The site on this caspase-1-A-like protein from Acipenseroidei, the sturgeons and paddlefishes, poses a mixed chemical problem. Its helices and loops set carboxylates beside nonpolar side chains and exposed backbone, so an antibody Fv must cover greasy surface without leaving polar groups unpaired. All structures and outcomes here are computed, and none has been checked by experiment.

Target: MYLFSHAVFFSVCRSSQPPVQRLMAMRKDFIEGVNVSVIGSLLDDLLQIRVLNDSEVEAVKQGETCTSAKARNLIDMVRKKGSEASKALLSKLEKRDPMFYKSLETV

Starting Fv: VH: EVQLQESGPSLVKPSQTLSLTCSVTGVSVTIYAMNWIRKFPGNKFEYMGYIGFSGKTTYNPSLKSRISFTRDTSKNQFYLKLNSVTTEDTATYYCAILKKGIWGAGTTVTVSS VL: DVVMTQSPVSLPVSLGDQASISCRSSQSLLFSNGFNMLHWFLQKPGQSPKLLIYKASNRASGVPDRFSGSGSGTDFTFKISRVEAEDLGVYFCFQTLHNPITFGGGTKLEIK

Folding the sequences together gives this model.
């Protein structure tokens, strides 16, 4: 017999917010697999909805030379901004590259 | 340690609705996509679909008219409902986090009069 | 649906032999980011499935290095360099690029 309802409740209380955790769970695959054109589109989307400012967008575009470094900077910057920023990145990624998003969710 | 455990009836009559529960420990049911997969007699696996991060569902088109997934974040459970079952739905049903290669032990459901 | 064809259906081997299993898909599994979305798992009698290889050639955590995968596009191979008694079971390929996810018919590895 399980005490799973107590354990689940405590686990949820000790965790960061779910969208942040989802970005952490996909972080490696996102960095390895995202196309540079998708990164550009995501930056535009996140700027438009004010999740990122111009300085942060330029830091991703100009601060790194290779696609994986840009991807790392982007996902880390957004997850550190918290739950609403992380949710926005997930939503915009699903729209910009639905096949890649599916691969990040399932395998 | 992440663990998944399926539960539900072992016998269901034709035309009824099959309801199964996946109980998840070690991670919130909302962090990874949660999948249902079934294995028919004769080693034939069929993917049934998943519920994604946002709670959106994607179903195998062959089952779309009869199937629904839901989850309860407070109980950390993921659910399958399959309507209008026939003997061809007799299978072992698994819940899985495919991203992590984690499957439940499976629960065998027989559809019989 | 993408058809996944495994061969052979049954593979009798002696302990210590190399085993090789083929998986062919009716459509390319090569994704635009360069990864092949083809995976391998083992189901031992009375046990739940265990992921062995993901994205054609990557060993899952805890999987011994005698297991390997290769291939691209529509043709994939799974190998065990030296079969051990604990390797008995049915091996499956499956693809995650196309909806629905589809599985091969399985290859039963059995000791002679």

Numbering runs sequentially along each chain. Binder residues carry VH or VL, and unmarked residues are the target's. Each step is compared with the reference, the best design so far.

The first step is VL N33->D, at a CDR-L1 asparagine resting against G33. With this mutation, the complex is predicted to form less readily. The aspartate still meets G33, but VH K99 loses packing against L104 and T106. Extra negative charge may sit poorly near E32.

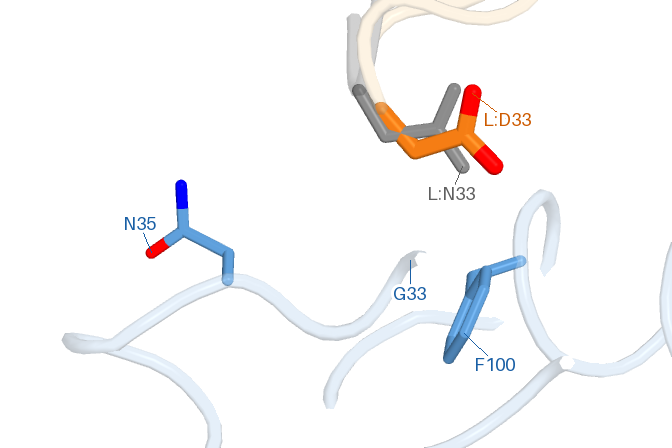
VL N33->D beside G33, N35 and F100, with the old side chain gray, the new one orange and target residues blue. Dashes in these pictures mark polar contacts in a single prediction; only those that persist from model to model count as bonds in the text.

Next come VH Y50->A, F53->Y, K56->G and K99->R. VH Y50 hydrogen-bonds to E105, VH F53 lies against R22, M26 and E105, VH K56 grazes E94, and VH K99 pairs with D29. Together they greatly weaken predicted binding. The model finds no reliable placement for the Fv, and no single mutation can be blamed.

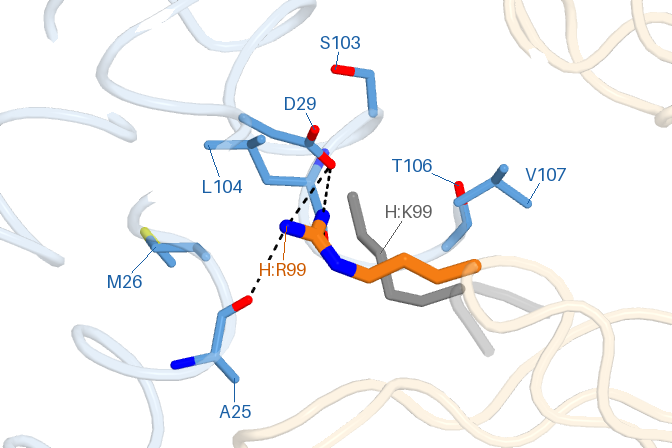
VH K99->R with D29 and the stretch from S103 to V107.

VH G52->N adds a side chain in CDR-H2, where glycine only brushes E105. This variant is predicted to be a weaker binder than the reference. The asparagine hydrogen-bonds to E94 and packs against E105, but backbone hydrogen bonds from VH F53 to E105 and VH K99 to T106 disappear. The added bulk probably shifts its neighbors.

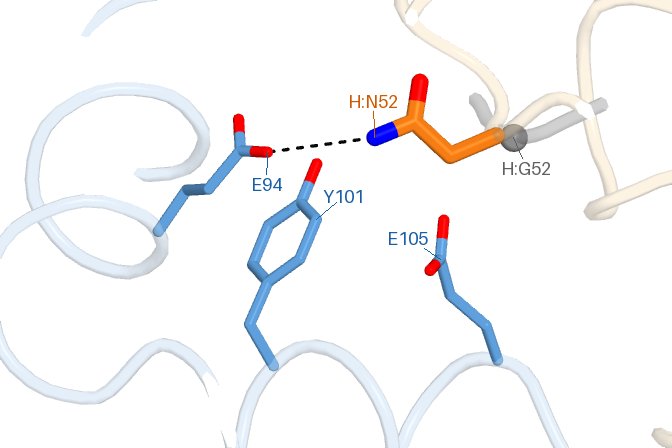
VH G52->N among E94, Y101 and E105.

VL S32->Q and N33->R lengthen two CDR-L1 residues, the first hardly reaching N35 and the second resting on G33. The complex is expected to form more readily, and this becomes the reference. The glutamine bonds to the G33 backbone and lies against N35 and F100. The arginine hydrogen-bonds to S68 and the backbone of I31, E32 and V34. Long donors plausibly suit the carbonyls exposed where this helix ends, though the two mutations share the credit.

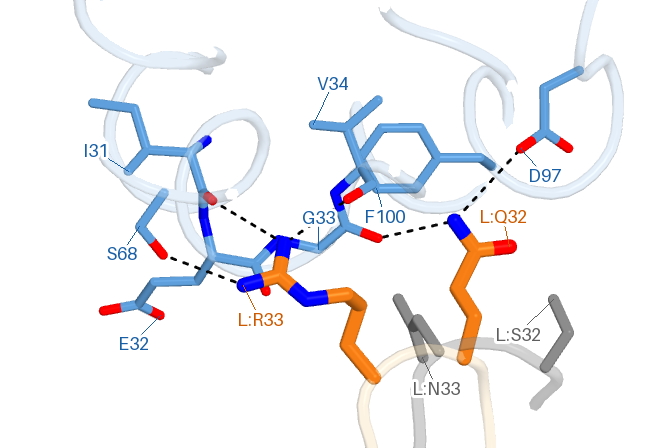
VL S32->Q and N33->R with I31 through V34, S68, D97 and F100.

VH G52->E returns to the glycine beside E105. The mutation weakens modelled binding. The glutamate lands near the like charges of E94 and E105, and the hydrogen bond from VH Y50 to E105 is lost. Repulsion likely adds to the crowding suspected with asparagine.

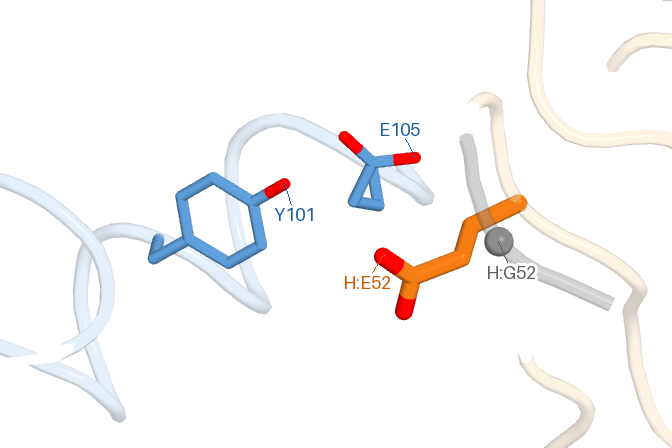
VH G52->E next to Y101 and E105.

VL Y54->L replaces a framework tyrosine that just reaches K28. The variant is predicted to bind more strongly and becomes the reference. Leucine itself only skims V107, while VL T96 gains a hydrogen bond to the V107 backbone and VH F53 reaches Y101. The benefit looks indirect, perhaps because a smaller residue lets the interface settle.

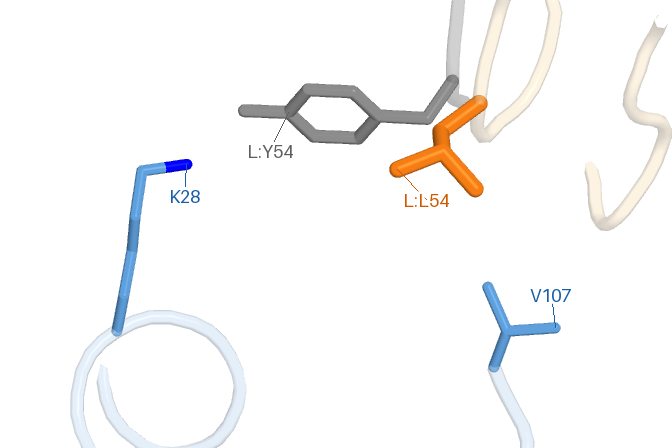
VL Y54->L with K28 and V107.

VL F31->S and F35->D remove two CDR-L1 rings, one lying on M99 and F100, the other on E32. The complex is predicted to form less readily. Neither replacement keeps a steady contact, and VL Q32 lets go of G33 and N35. The rings may both cover the target and brace the loop.

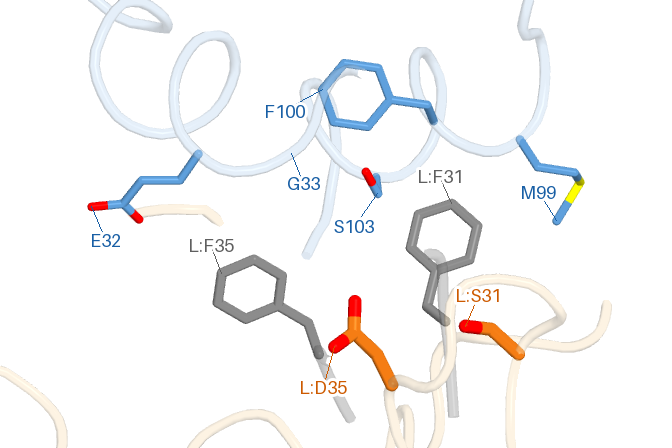
VL F31->S and F35->D facing E32, G33, M99 and F100.

VH K99->R is paired with VL Q32->S. The lysine holds D29 and the L104 and T106 backbone, while the glutamine engages G33, N35, D97 and F100. The pair weakens computed binding. Arginine keeps the lysine's contacts and adds V107, whereas serine scarcely reaches N35. Losing the glutamine is the likelier cause, though it is not isolated.

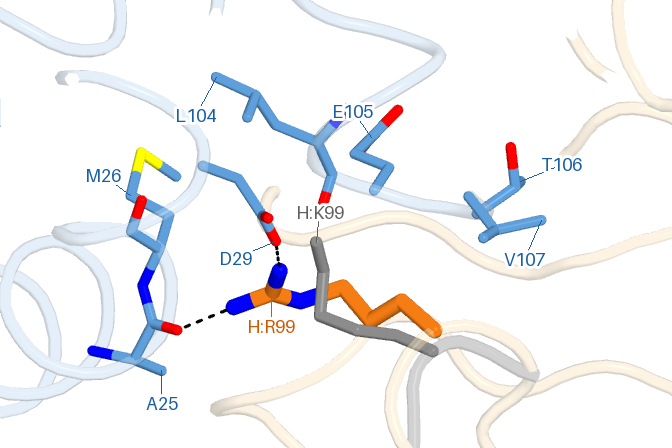
VH K99->R with D29 and L104 through V107.

VL F31->H and F35->D again replace the rings on M99, F100 and E32. This variant is predicted to be a much weaker binder. Histidine only grazes M99, aspartate finds no lasting partner, and VL Q32 again loses G33 and N35. A polar ring apparently cannot rescue this pairing.

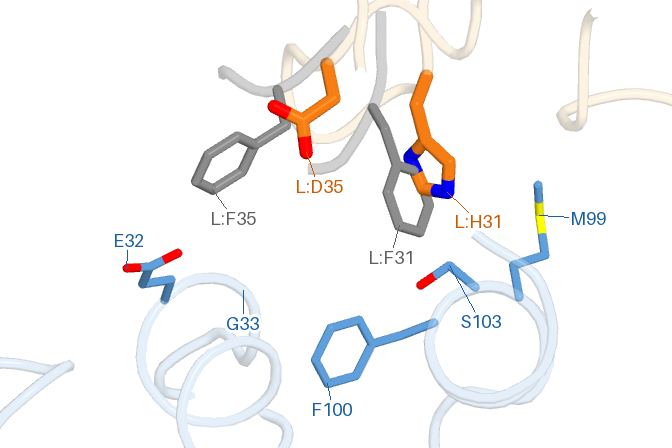
VL F31->H and F35->D opposite E32, M99, F100 and S103.

VL F31->N alters only the ring on M99 and F100. The complex is expected to form far less readily. Asparagine makes no persistent contact, and VL Q32 loses G33, N35 and D97, although VL R33 picks up a salt bridge to D97. Changing this phenylalanine alone is therefore costly, probably because it uncovers a nonpolar patch and unsettles the loop.

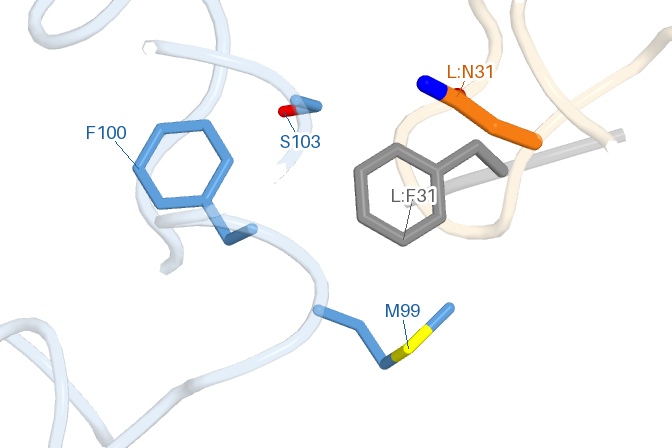
VL F31->N near M99, F100 and S103.

The next step combines VH G52->L and L98->K with VL F31->I and T96->I. The VH residues lightly touch E105, T106 and V107, VL F31 covers M99 and F100, and VL T96 bonds to the V107 backbone. The set sharply weakens predicted binding and yields no trustworthy arrangement. It disturbs two positions already found sensitive, but the causes cannot be separated.

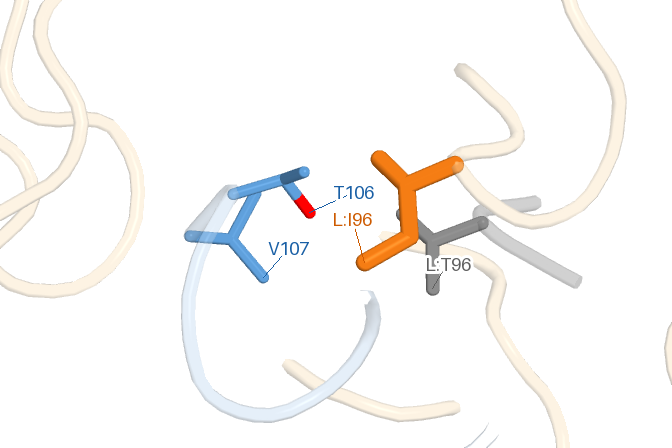
VL T96->I beside T106 and V107.

VL F31->Y adds a hydroxyl to the ring on M99 and F100. The variant is modelled as a much weaker binder. Tyrosine keeps both contacts and hydrogen-bonds to D97 and the F100 backbone, while VL Q32 slips off F100. These contacts do not explain so large a loss, though the site may tolerate polar groups poorly.

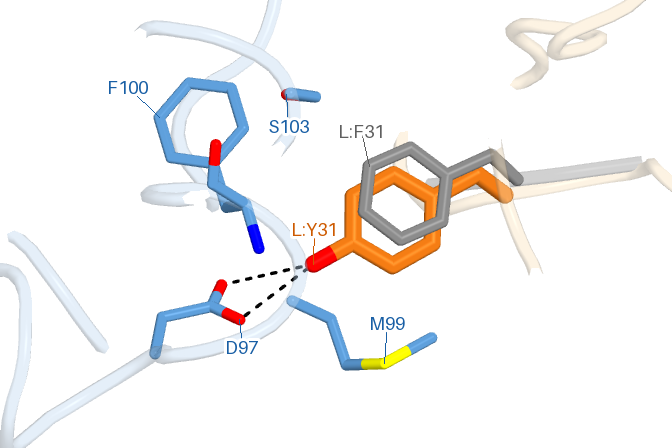
VL F31->Y with D97, M99, F100 and S103.

VH A33->G, Y50->T, T58->F and K99->R arrive together. VH A33 and Y50 meet E105, the latter also T106, VH T58 has no stable contact, and VH K99 pairs with D29. The complex is predicted to form more readily, and all four enter the reference. Glycine and threonine largely withdraw from E105, while the phenylalanine covers K102, E105 and T106. Arginine keeps D29 and bonds to the L104 and V107 backbone. VH S54 gains hydrogen bonds to E105, and VH N35 to the T106 backbone. Relocating aromatic bulk may improve the fit around the target's last residues, but the gain belongs to the set.

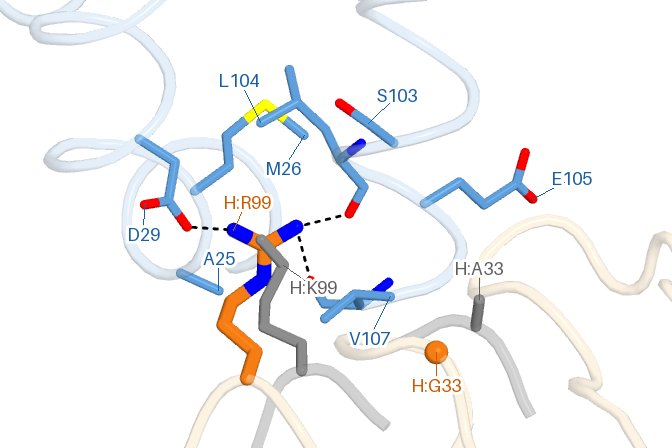
VH K99->R and A33->G with D29, L104, E105 and V107.

VH T50->R replaces the threonine lying against T106. The mutation leaves predicted binding about as it is, and the reference stands. Arginine keeps T106 and forms a salt bridge with E105, but the hydrogen bonds from VH N35 and S54 vanish. The new pairing seems only to replace what it displaces.

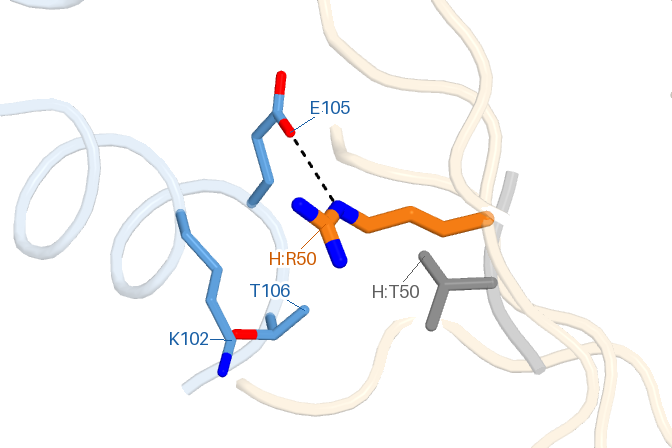
VH T50->R with K102, E105 and T106.

VH N35->D and F53->Y change an amide bonded to the T106 backbone and a ring set among R22, M26, Y101 and E105. This variant is expected to be a far weaker binder. Aspartate loses the backbone bond, plausibly because it cannot donate one. Tyrosine keeps most of the packing and hydrogen-bonds to Y101, yet its hydroxyl may be costly to bury. Either could be responsible.

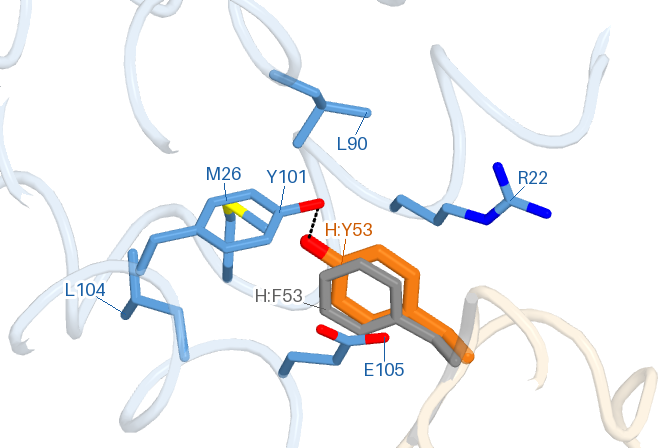
VH F53->Y among R22, M26, Y101 and E105.

VH G52->D and K56->E are combined with VL F35->G and T96->R. The originals respectively brush E105, form a salt bridge with E94, cover E32 and rest on V107. The complex is predicted to form much less readily, with no dependable binding geometry. Two new carboxylates near E94 and E105 are plausible contributors, as is the missing ring.

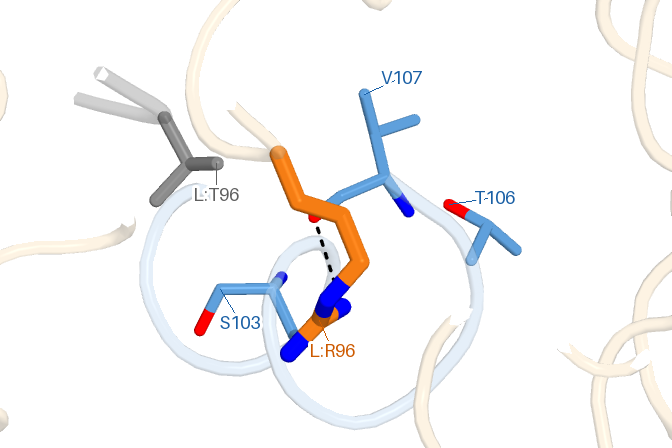
VL T96->R near S103, T106 and V107.

VH Y32->N shrinks a CDR-H1 residue that leans on A25. The mutation leaves computed binding essentially unchanged and is not kept. Asparagine hardly reaches A25, suggesting that this contact contributes little.

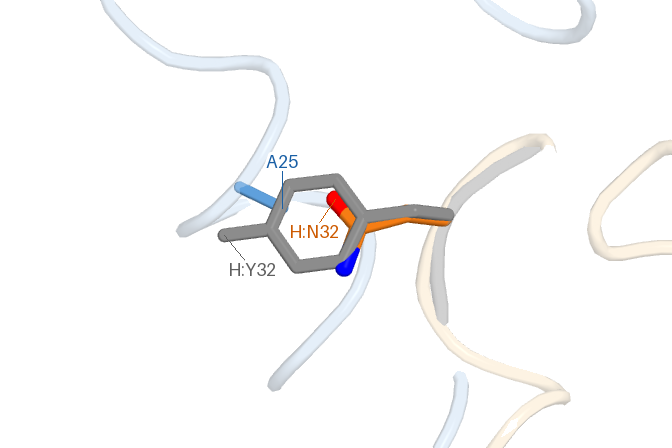
VH Y32->N beside A25.

The best design carries VH A33->G, Y50->T, T58->F and K99->R, with VL S32->Q, N33->R and Y54->L. It is predicted to bind far better than the starting Fv, and its interface is modelled with confidence.

Final Fv: VH: EVQLQESGPSLVKPSQTLSLTCSVTGVSVTIYGMNWIRKFPGNKFEYMGTIGFSGKTFYNPSLKSRISFTRDTSKNQFYLKLNSVTTEDTATYYCAILRKGIWGAGTTVTVSS VL: DVVMTQSPVSLPVSLGDQASISCRSSQSLLFQRGFNMLHWFLQKPGQSPKLLILKASNRASGVPDRFSGSGSGTDFTFKISRVEAEDLGVYFCFQTLHNPITFGGGTKLEIK

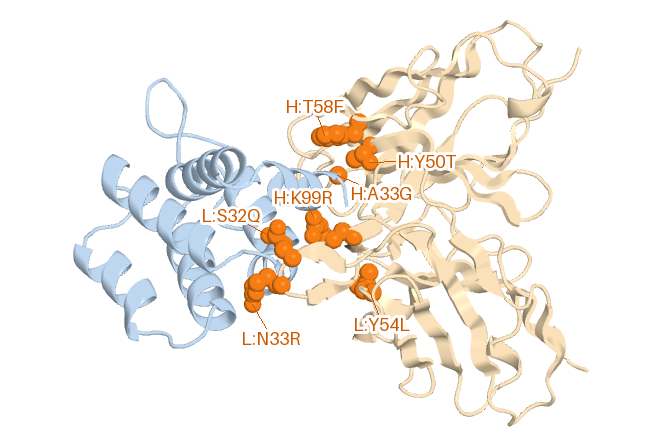
The final complex, with the target pale blue, the binder pale orange and side chains that differ from the start as orange spheres.

Against this target, the predictions favor nonpolar rings flanked by donors that reach carboxylates and backbone. The clearest preference is phenylalanine at VL 31, against F100. Long donors at VL 32 and 33 engage the turn around G33, and a positive side chain at VH 99 holds D29 and the backbone near V107. VH N35 and S54 supply further hydrogen bonds, while VL K55 and VH K56 pair with target acids. Phenylalanines at VH 53, VH 58 and VL 35 complete the cover, although none is tested alone.

The predictions also favor glycine at VH 52 and leucine over tyrosine at VL 54, with some freedom at VH 32 and VH 50. They argue against polar replacements for VL F31 and against new acids facing this already acidic surface. An added hydrogen bond or salt bridge is best judged alongside the contacts it displaces.